Minibinder design against a mycolyltransferase

The target is a mycolyltransferase from Mycobacteriaceae, possibly a single domain of the protein.

Target sequence: MLSGAPTTVSAPGVGEVTLDGATAEAYQKAGGEAALGAPTAQPQQIGDGTAVAFTNGTIYSSPSTGAHVVRGEILRAYLAAGGPTGELGFPTGEQTESGGGPTVSGGGWTSPFQNGTVSWVNKGNGVFGATVSAK

Starting binder sequence: SKKGVAIYRYKDKNGRLYDFFVIVKEDKKGKPKITVNLKIYDKNGKVIADRKQEKIYDKSSPFSYEVDLKVKEENGVLIVEITYEKVIFTFIIN

Folding the sequences together gives this model.
């Protein structure tokens, strides 16, 4: 059922937020408050899963995918594509560097989802672009 | 129905950020409807402009998610062209 114990976090302007065990584990793996900041809202139920927004990212969790952090420009593109209820579904892993990283033309970050990927790519000449690829 | 999303970000010489959100959705007749939202932030992160353009692609073509963005600066004016198939969105920013 649960791999870890629920954790309560006090969040300015929000109050006490209870993170389920999977979300709490993902939060700590990502670096906790130092990396993601505090929750910015109470947890949202999305089907059989959850989303918890933090200052510097959002943790999405479901029984089939586990809990994973989506952050930065990939989070913005993911939300624009409809987020967890859109075509992509929930994240299945963490972002990784691609093509030599974001400082190299053609490089950037990519994140996996149930039904596709979101990439944030340096297009050159001061332009970055997000690409949403749904299966 | 099918939906495509592309996001482009450009940072100019003065530290302004230009976010272009391009959404392509198929309408009920199978024709793509393209929406481009432009949000501009100053160097301190404050939103200083929020613009929207929307067009319907009038041809019965296979649906595509391919979007192209071109940026140039002329005489202190930023000109951005976003192209989906033969549909062109132009933003002229002073």
């Amino acid at each position: 059922m649960l791999s870890g114990a629920p954790t309560t976090v006090s969040a300015p302007g929000v109050g006490e937020v209870t993170l389920d065990g999977a979300t709490a584990e993902a939060y700590q793996k990502a670096g906790g408050e130092a990396a993601l900041g505090a929750p910015t809202a109470q947890p949202q139920q999305i089907g059989d899963g959850t989303a918890v927004a933090f200052t510097n990212g959002t943790i999405y969790s479901s029984p089939s995918t586990g809990a994973h952090v989506v952050r930065g420009e990939i989070l913005r593109a993911y939300l624009a594509a409809g987020g967890p209820t859109g075509e992509l579904g929930f994240p299945t892993g963490e972002q990784t560097e691609s093509g030599g990283g974001p400082t190299v033309s053609g490089g950037g970050w990519t994140s996996p989802f149930q039904n596709g990927t979101v990439s944030w790519v340096n297009k050159g000449n001061g332009v970055f672009g997000a690409t949403v690829s749904a299966k | 129905s099918k939906k495509g999303v592309a996001i482009y970000r450009y940072k100019d010489k003065n530290g302004r950020l230009y976010d272009f959100f391009v959404i392509v959705k198929e309408d009920k007749k199978g024709k793509p409807k393209i929406t481009v939202n432009l949000k501009i932030y100053d160097k301190n992160g404050k939103v200083i402009a929020d613009r929207k353009q929307e067009k319907i692609y009038d041809k019965s073509s296979p649906f595509s998610y391919e979007v192209d963005l071109k940026v140039k600066e002329e005489n202190g004016v930023l000109i951005v062209e976003i192209t989906y198939e033969k549909v062109i969105f132009t933003f002229i920013i002073n």

All structures and binding effects described here come from computation, and none has been measured.

The first mutant carries R9M in the binder's first strand. The starting design, which serves as the incumbent, has no reliable placement on the target, so R9 has no identifiable partners. The mutation is predicted to be deleterious. The mutant cannot be placed reliably either, which leaves no contacts to explain why exchanging a positive charge for a flexible nonpolar chain does harm.

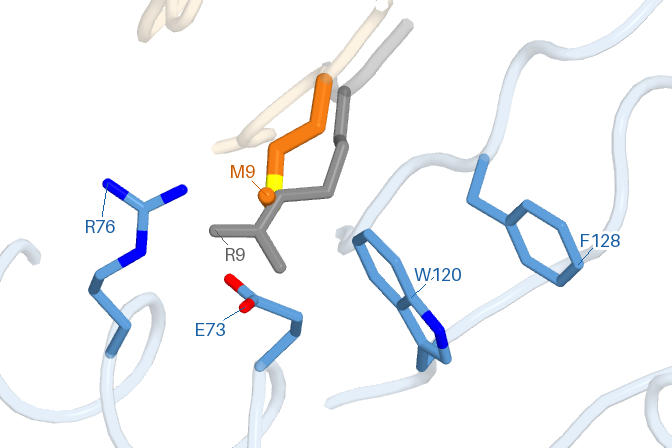
R9M is shown with target residues E73, R76, W120 and F128, with the old side chain in gray, the new one in orange and the target's residues in blue. The close-ups each come from a single predicted structure, whose polar contacts are dashed; the text counts only contacts that most of the models share.

Y10E replaces the neighboring tyrosine, whose contacts are equally uncertain, with an acid. This mutant comes out behind in the prediction. Its position on the target remains unsettled, so the loss of the ring cannot be distinguished from the arrival of the charge.

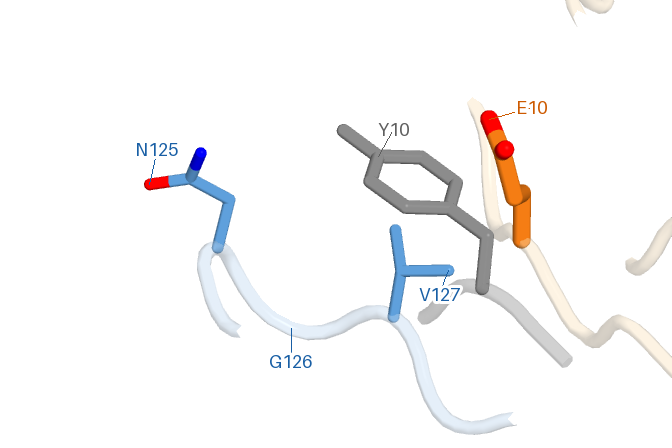
Y10E is shown with target residues N125, G126 and V127.

R9F puts an aromatic ring in place of the binder's arginine, which still has no known partners. It is predicted to weaken binding. As with methionine, no dependable binding arrangement emerges to suggest a cause.

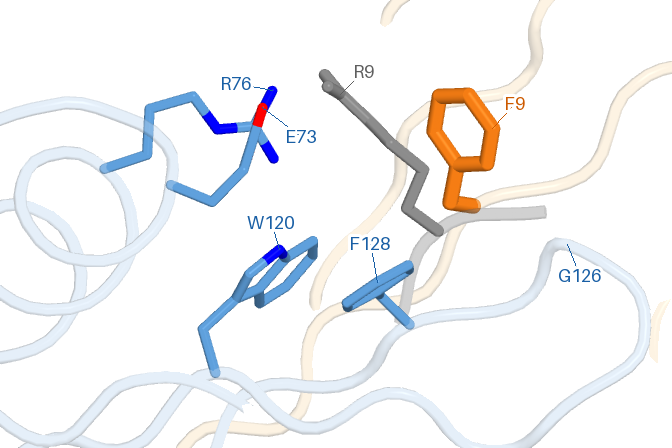
R9F is shown with target residues E73, R76, W120, G126 and F128.

The next mutant combines I7Y in the first strand with D19W in the second, enlarging side chains whose contacts are undefined. The pair is predicted to diminish binding. The complex is still uncertain, and the effect cannot be assigned to either mutation.

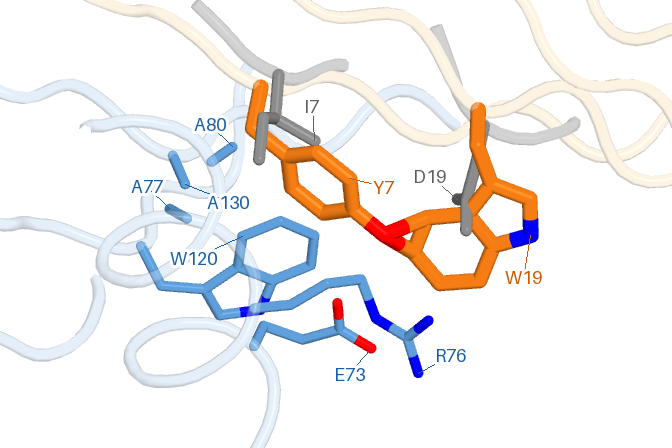
I7Y and D19W are shown with target residues E73, R76, A77, A80, W120 and A130.

D19M changes that same aspartate on its own, again with no established contacts to go by. The mutant falls behind the incumbent in the prediction. Its placement is unresolved too, so the result offers only a hint that the acid is useful.

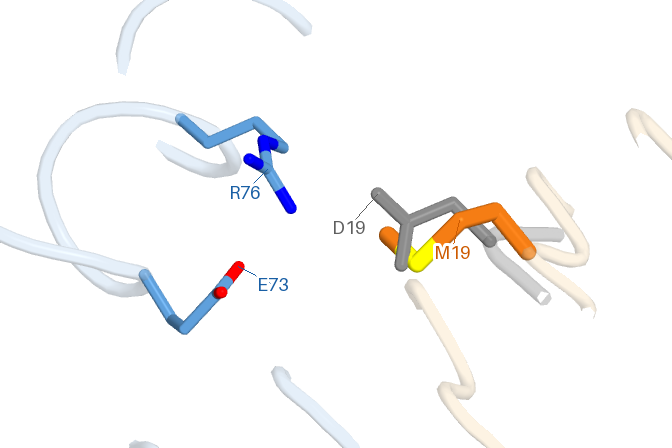
D19M is shown with target residues E73 and R76.

Y8F removes the hydroxyl from a first-strand tyrosine that has no assignable contacts. The mutation is predicted to be beneficial, and the binder now takes up a credible position on the target. F8 rests against the target's K123 and G129, both in strands. Glycine leaves room for a flat ring, and the hydrocarbon part of lysine can lie alongside it, so a wholly nonpolar ring may fit where the hydroxyl would be awkward to bury. The Y8F mutant becomes the incumbent.

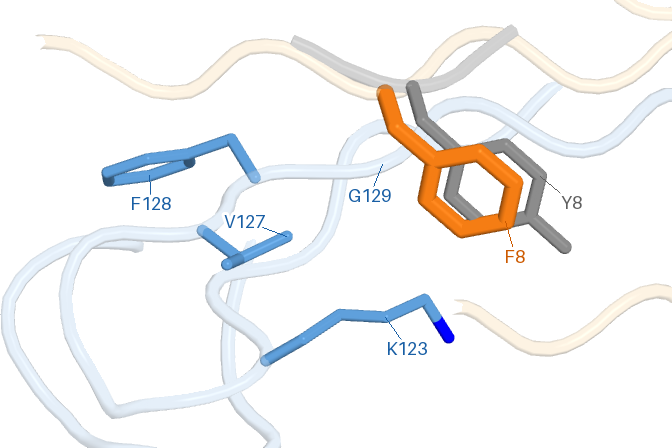
Y8F is shown with target residues K123, V127, F128 and G129.

Y10H alters a binder tyrosine that, in this incumbent, lies against G126 in a target loop. It is predicted to weaken binding. The histidine only grazes the target's N125, G126 and V127, suggesting that the smaller, more polar ring covers this loop less well.

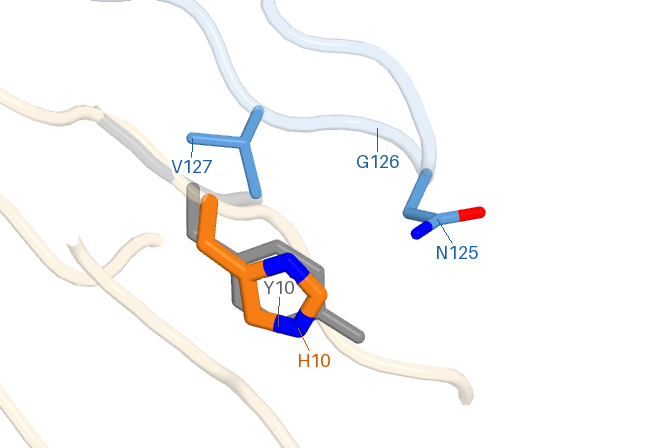
Y10H is shown with target residues N125, G126 and V127.

F21L and L69I come together. The binder's F21, in the second strand, sits against A80 on a target helix, while L69, in the fifth strand, contacts the target's V127. The mutant comes out ahead in the prediction. L21 hardly reaches A80, but I69 meets both K123 and V127, and the binder's V71 also settles against V127. A closer fit of the fifth strand may be responsible, and isoleucine generally suits strands, though neither mutation is isolated. Both are carried forward.

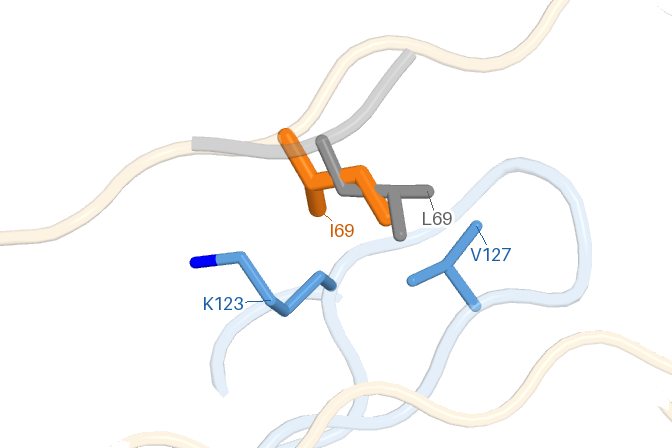
L69I is shown with target residues K123 and V127.

The following mutant pairs R9S with Y57K. The binder's R9 now leans on the target's E73 and W120, forms a salt bridge with E73 and lies near the like charge of R76, while its backbone hydrogen-bonds to that of F128. Y57, in the fourth strand, has no lasting contact with the target. Together the mutations are predicted to be deleterious. S9 retains the W120 contact and the backbone bond but loses E73, and K57 stays clear of the target. Serine may be too short for this site, although an effect of Y57K on the binder's fold cannot be excluded.

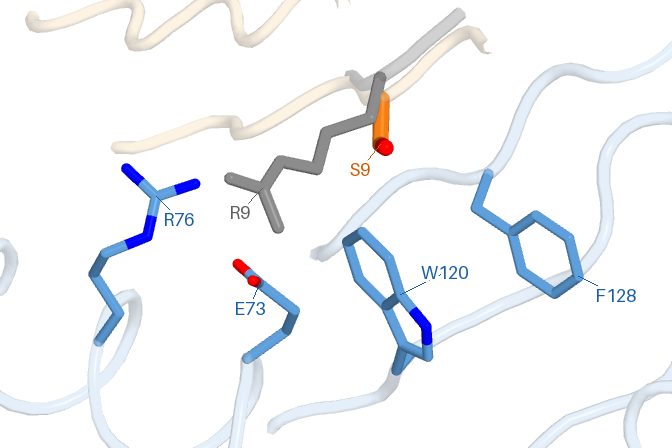
R9S is shown with target residues E73, R76, W120 and F128.

R9L replaces the same arginine, with its packing on E73 and W120, its salt bridge and its proximity to R76. This mutation is predicted to boost binding. L9 keeps the packing and the backbone bond to F128, giving up the salt bridge but also the likely repulsion from R76. Filling the space without a charge appears to be a good trade. Nonpolar character alone may not suffice, since methionine and phenylalanine both lose ground, albeit in the starting design, so leucine's shape may matter too. R9L joins the incumbent.

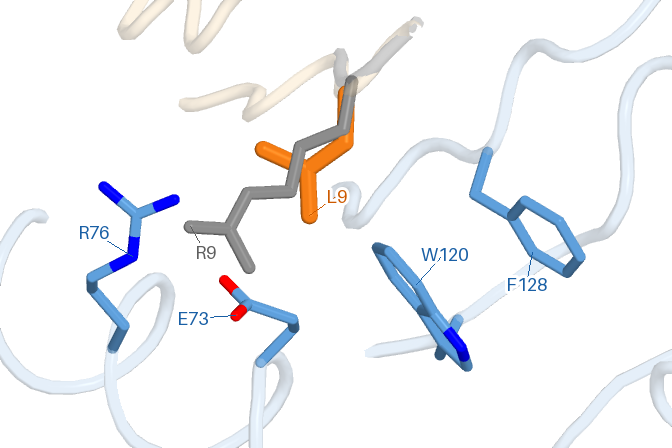
R9L is shown with target residues E73, R76, W120 and F128.

Y65S shortens a binder loop residue that touches the target's T131 and hydrogen-bonds to the backbone of V132. The change is predicted to be neutral. S65 makes no persistent target contact, which suggests that the tyrosine's interactions contribute little overall. The incumbent keeps Y65.

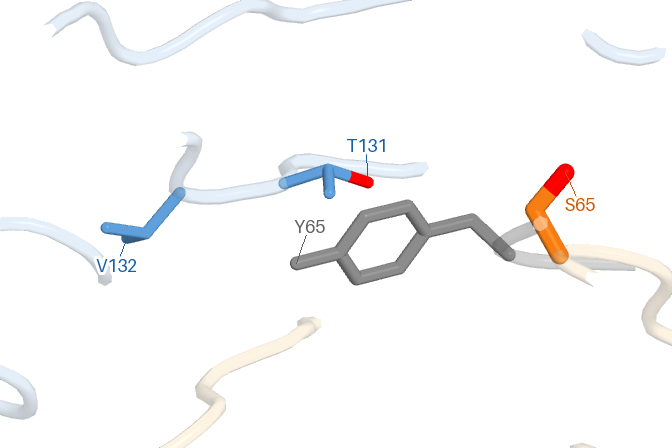
Y65S is shown with target residues T131 and V132.

D19E adds a methylene to the binder aspartate that forms a salt bridge with the target's R76. It is predicted to diminish binding sharply. E19 still pairs with R76, but its carboxylate now approaches the target's negatively charged E73. Aspartate seems to have the reach to engage the arginine while avoiding the nearby acid, so even a conservative substitution can be costly.

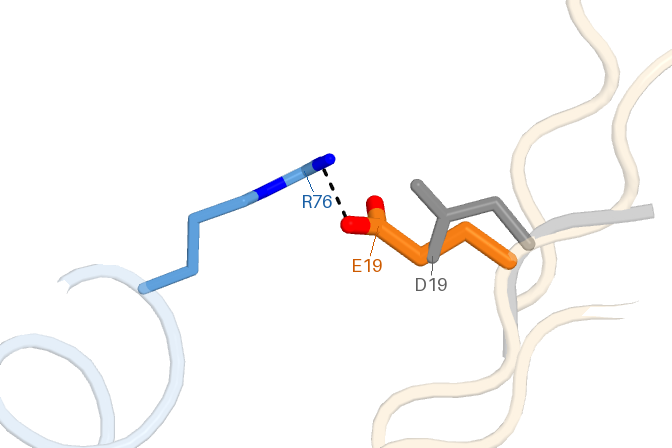
D19E is shown with target residue R76.

Y10N removes the binder ring that currently covers the target's G126 and V127. The mutant comes out far behind in the prediction, and it no longer has a well-defined position on the target. Together with the glutamate and histidine results, this suggests that the loop needs a broad aromatic surface that smaller polar side chains cannot supply.

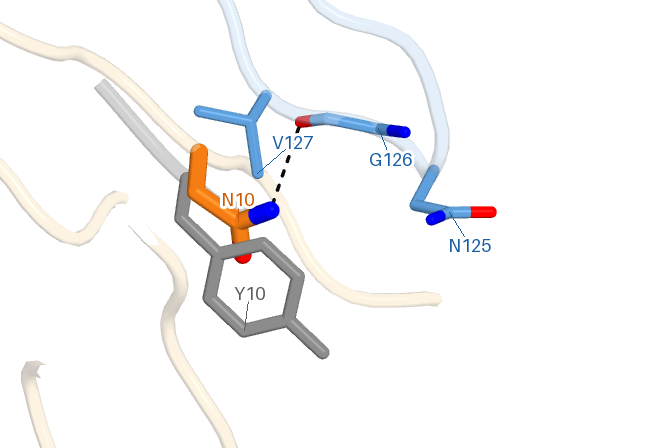
Y10N is shown with target residues N125, G126 and V127.

F8N places a small amide where the binder's phenylalanine rests on K123 and G129. It is predicted to be strongly deleterious. N8 hydrogen-bonds to K123, but the ring's packing is gone. Farther away, the binder's V5 loses contact with the target's V132, and Y65 packs there instead. An exposed hydrogen bond is probably poor compensation for the ring, whose loss appears to disturb the seating of the first strand.

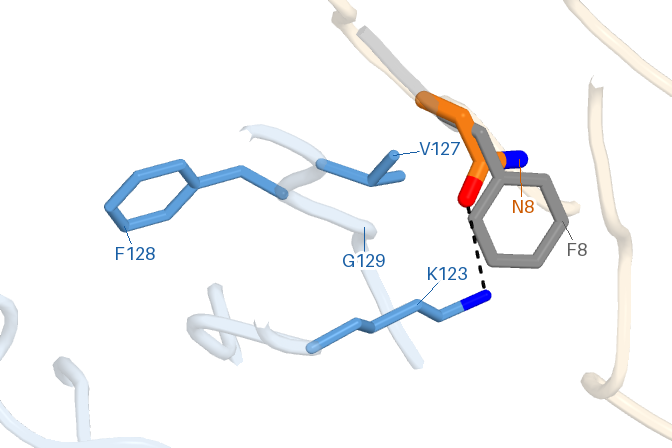
F8N is shown with target residues K123, V127, F128 and G129.

K3V is combined with Q53V. The binder's K3, in the N-terminal loop, only brushes the target's E87, and Q53, in the fourth strand, has no regular target partner. The pair is predicted to strengthen binding. V3 hydrogen-bonds to E87 through its backbone, while V53 remains out of steady contact. Valine favors extended backbones, so it could help orient the N-terminus, stabilize the fourth strand, or both. Their separate contributions are unknown, and both mutations enter the incumbent.

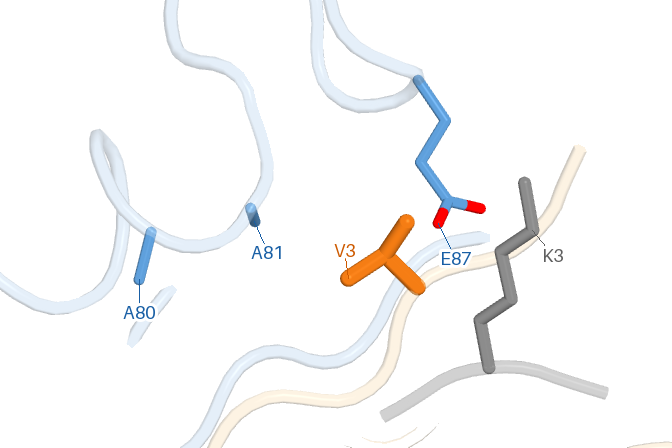
K3V is shown with target residues A80, A81 and E87.

Another mutant pairs I7Y with I69L. The binder's I7 nestles against R76 and A77 on the target helix and makes a backbone hydrogen bond with A130, while I69 contacts K123. The combination is predicted to weaken binding greatly. Y7 keeps the backbone bond, hydrogen-bonds to E73 and R76, and packs against them as well as W120 and A130, but it leaves A77. L69 touches V127 instead of K123. Elsewhere in the binder, K2 gains a backbone hydrogen bond to E87 and L21 meets A80, while L9 loses E73. Despite its new contacts, the tyrosine may crowd the site and displace L9. I7Y also appears in an earlier unfavorable pair, but it is never tested alone, and I69L may share the responsibility.

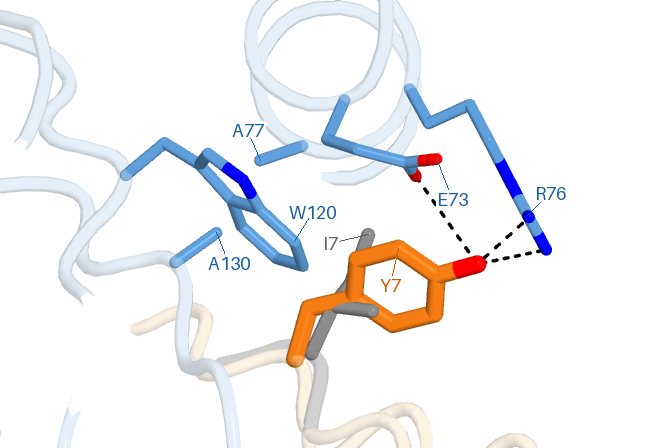
I7Y is shown with target residues E73, R76, A77, W120 and A130.

The best design overall carries K3V, Y8F, R9L, F21L, Q53V and L69I. It comes out far ahead of the starting design in the prediction, with a confidently modelled interface.

Final binder sequence: SKVGVAIFLYKDKNGRLYDFLVIVKEDKKGKPKITVNLKIYDKNGKVIADRKVEKIYDKSSPFSYEVDIKVKEENGVLIVEITYEKVIFTFIIN

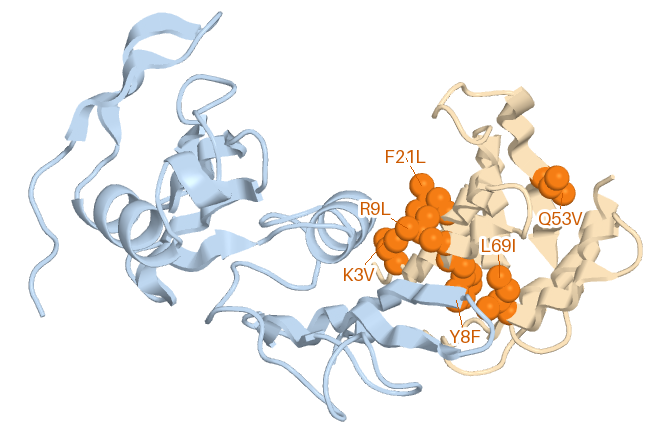
The final complex is shown with the target in pale blue, the binder in pale orange and the side chains that differ from the start as orange spheres.

On this target, the predictions favor a binder whose first strand pairs with the target's sheet, with backbone hydrogen bonds from V5 to V132, I7 to A130 and L9 to F128. The side chains on one face of that strand are branched and aliphatic: V5 against A77, A80, A81 and V132, I7 against R76 and A77, and L9 against E73 and W120. Of these, leucine at position 9 has direct support, whereas V5 is untested and I7 is changed only in pairs. On the other face, the predictions favor aromatic rings, with phenylalanine at position 8 over K123 and G129 and tyrosine at position 10 over G126. Position 19 does best with a short acid, aspartate, paired with the target's R76.

Around that core, the binder's I69 and V71 offer nonpolar surfaces to K123 and V127, and the backbone of V3 bonds to E87. Y65 ends up hydrogen-bonded to E87 and packed against S133 and A134, though its earlier replacement is predicted to make little difference. The predictions discourage small polar residues at binder positions 8 and 10, a hydroxyl on the ring at 8, a positive charge at 9 beside R76, a longer acid at 19 that approaches E73 and, more tentatively, a bulky aromatic at 7.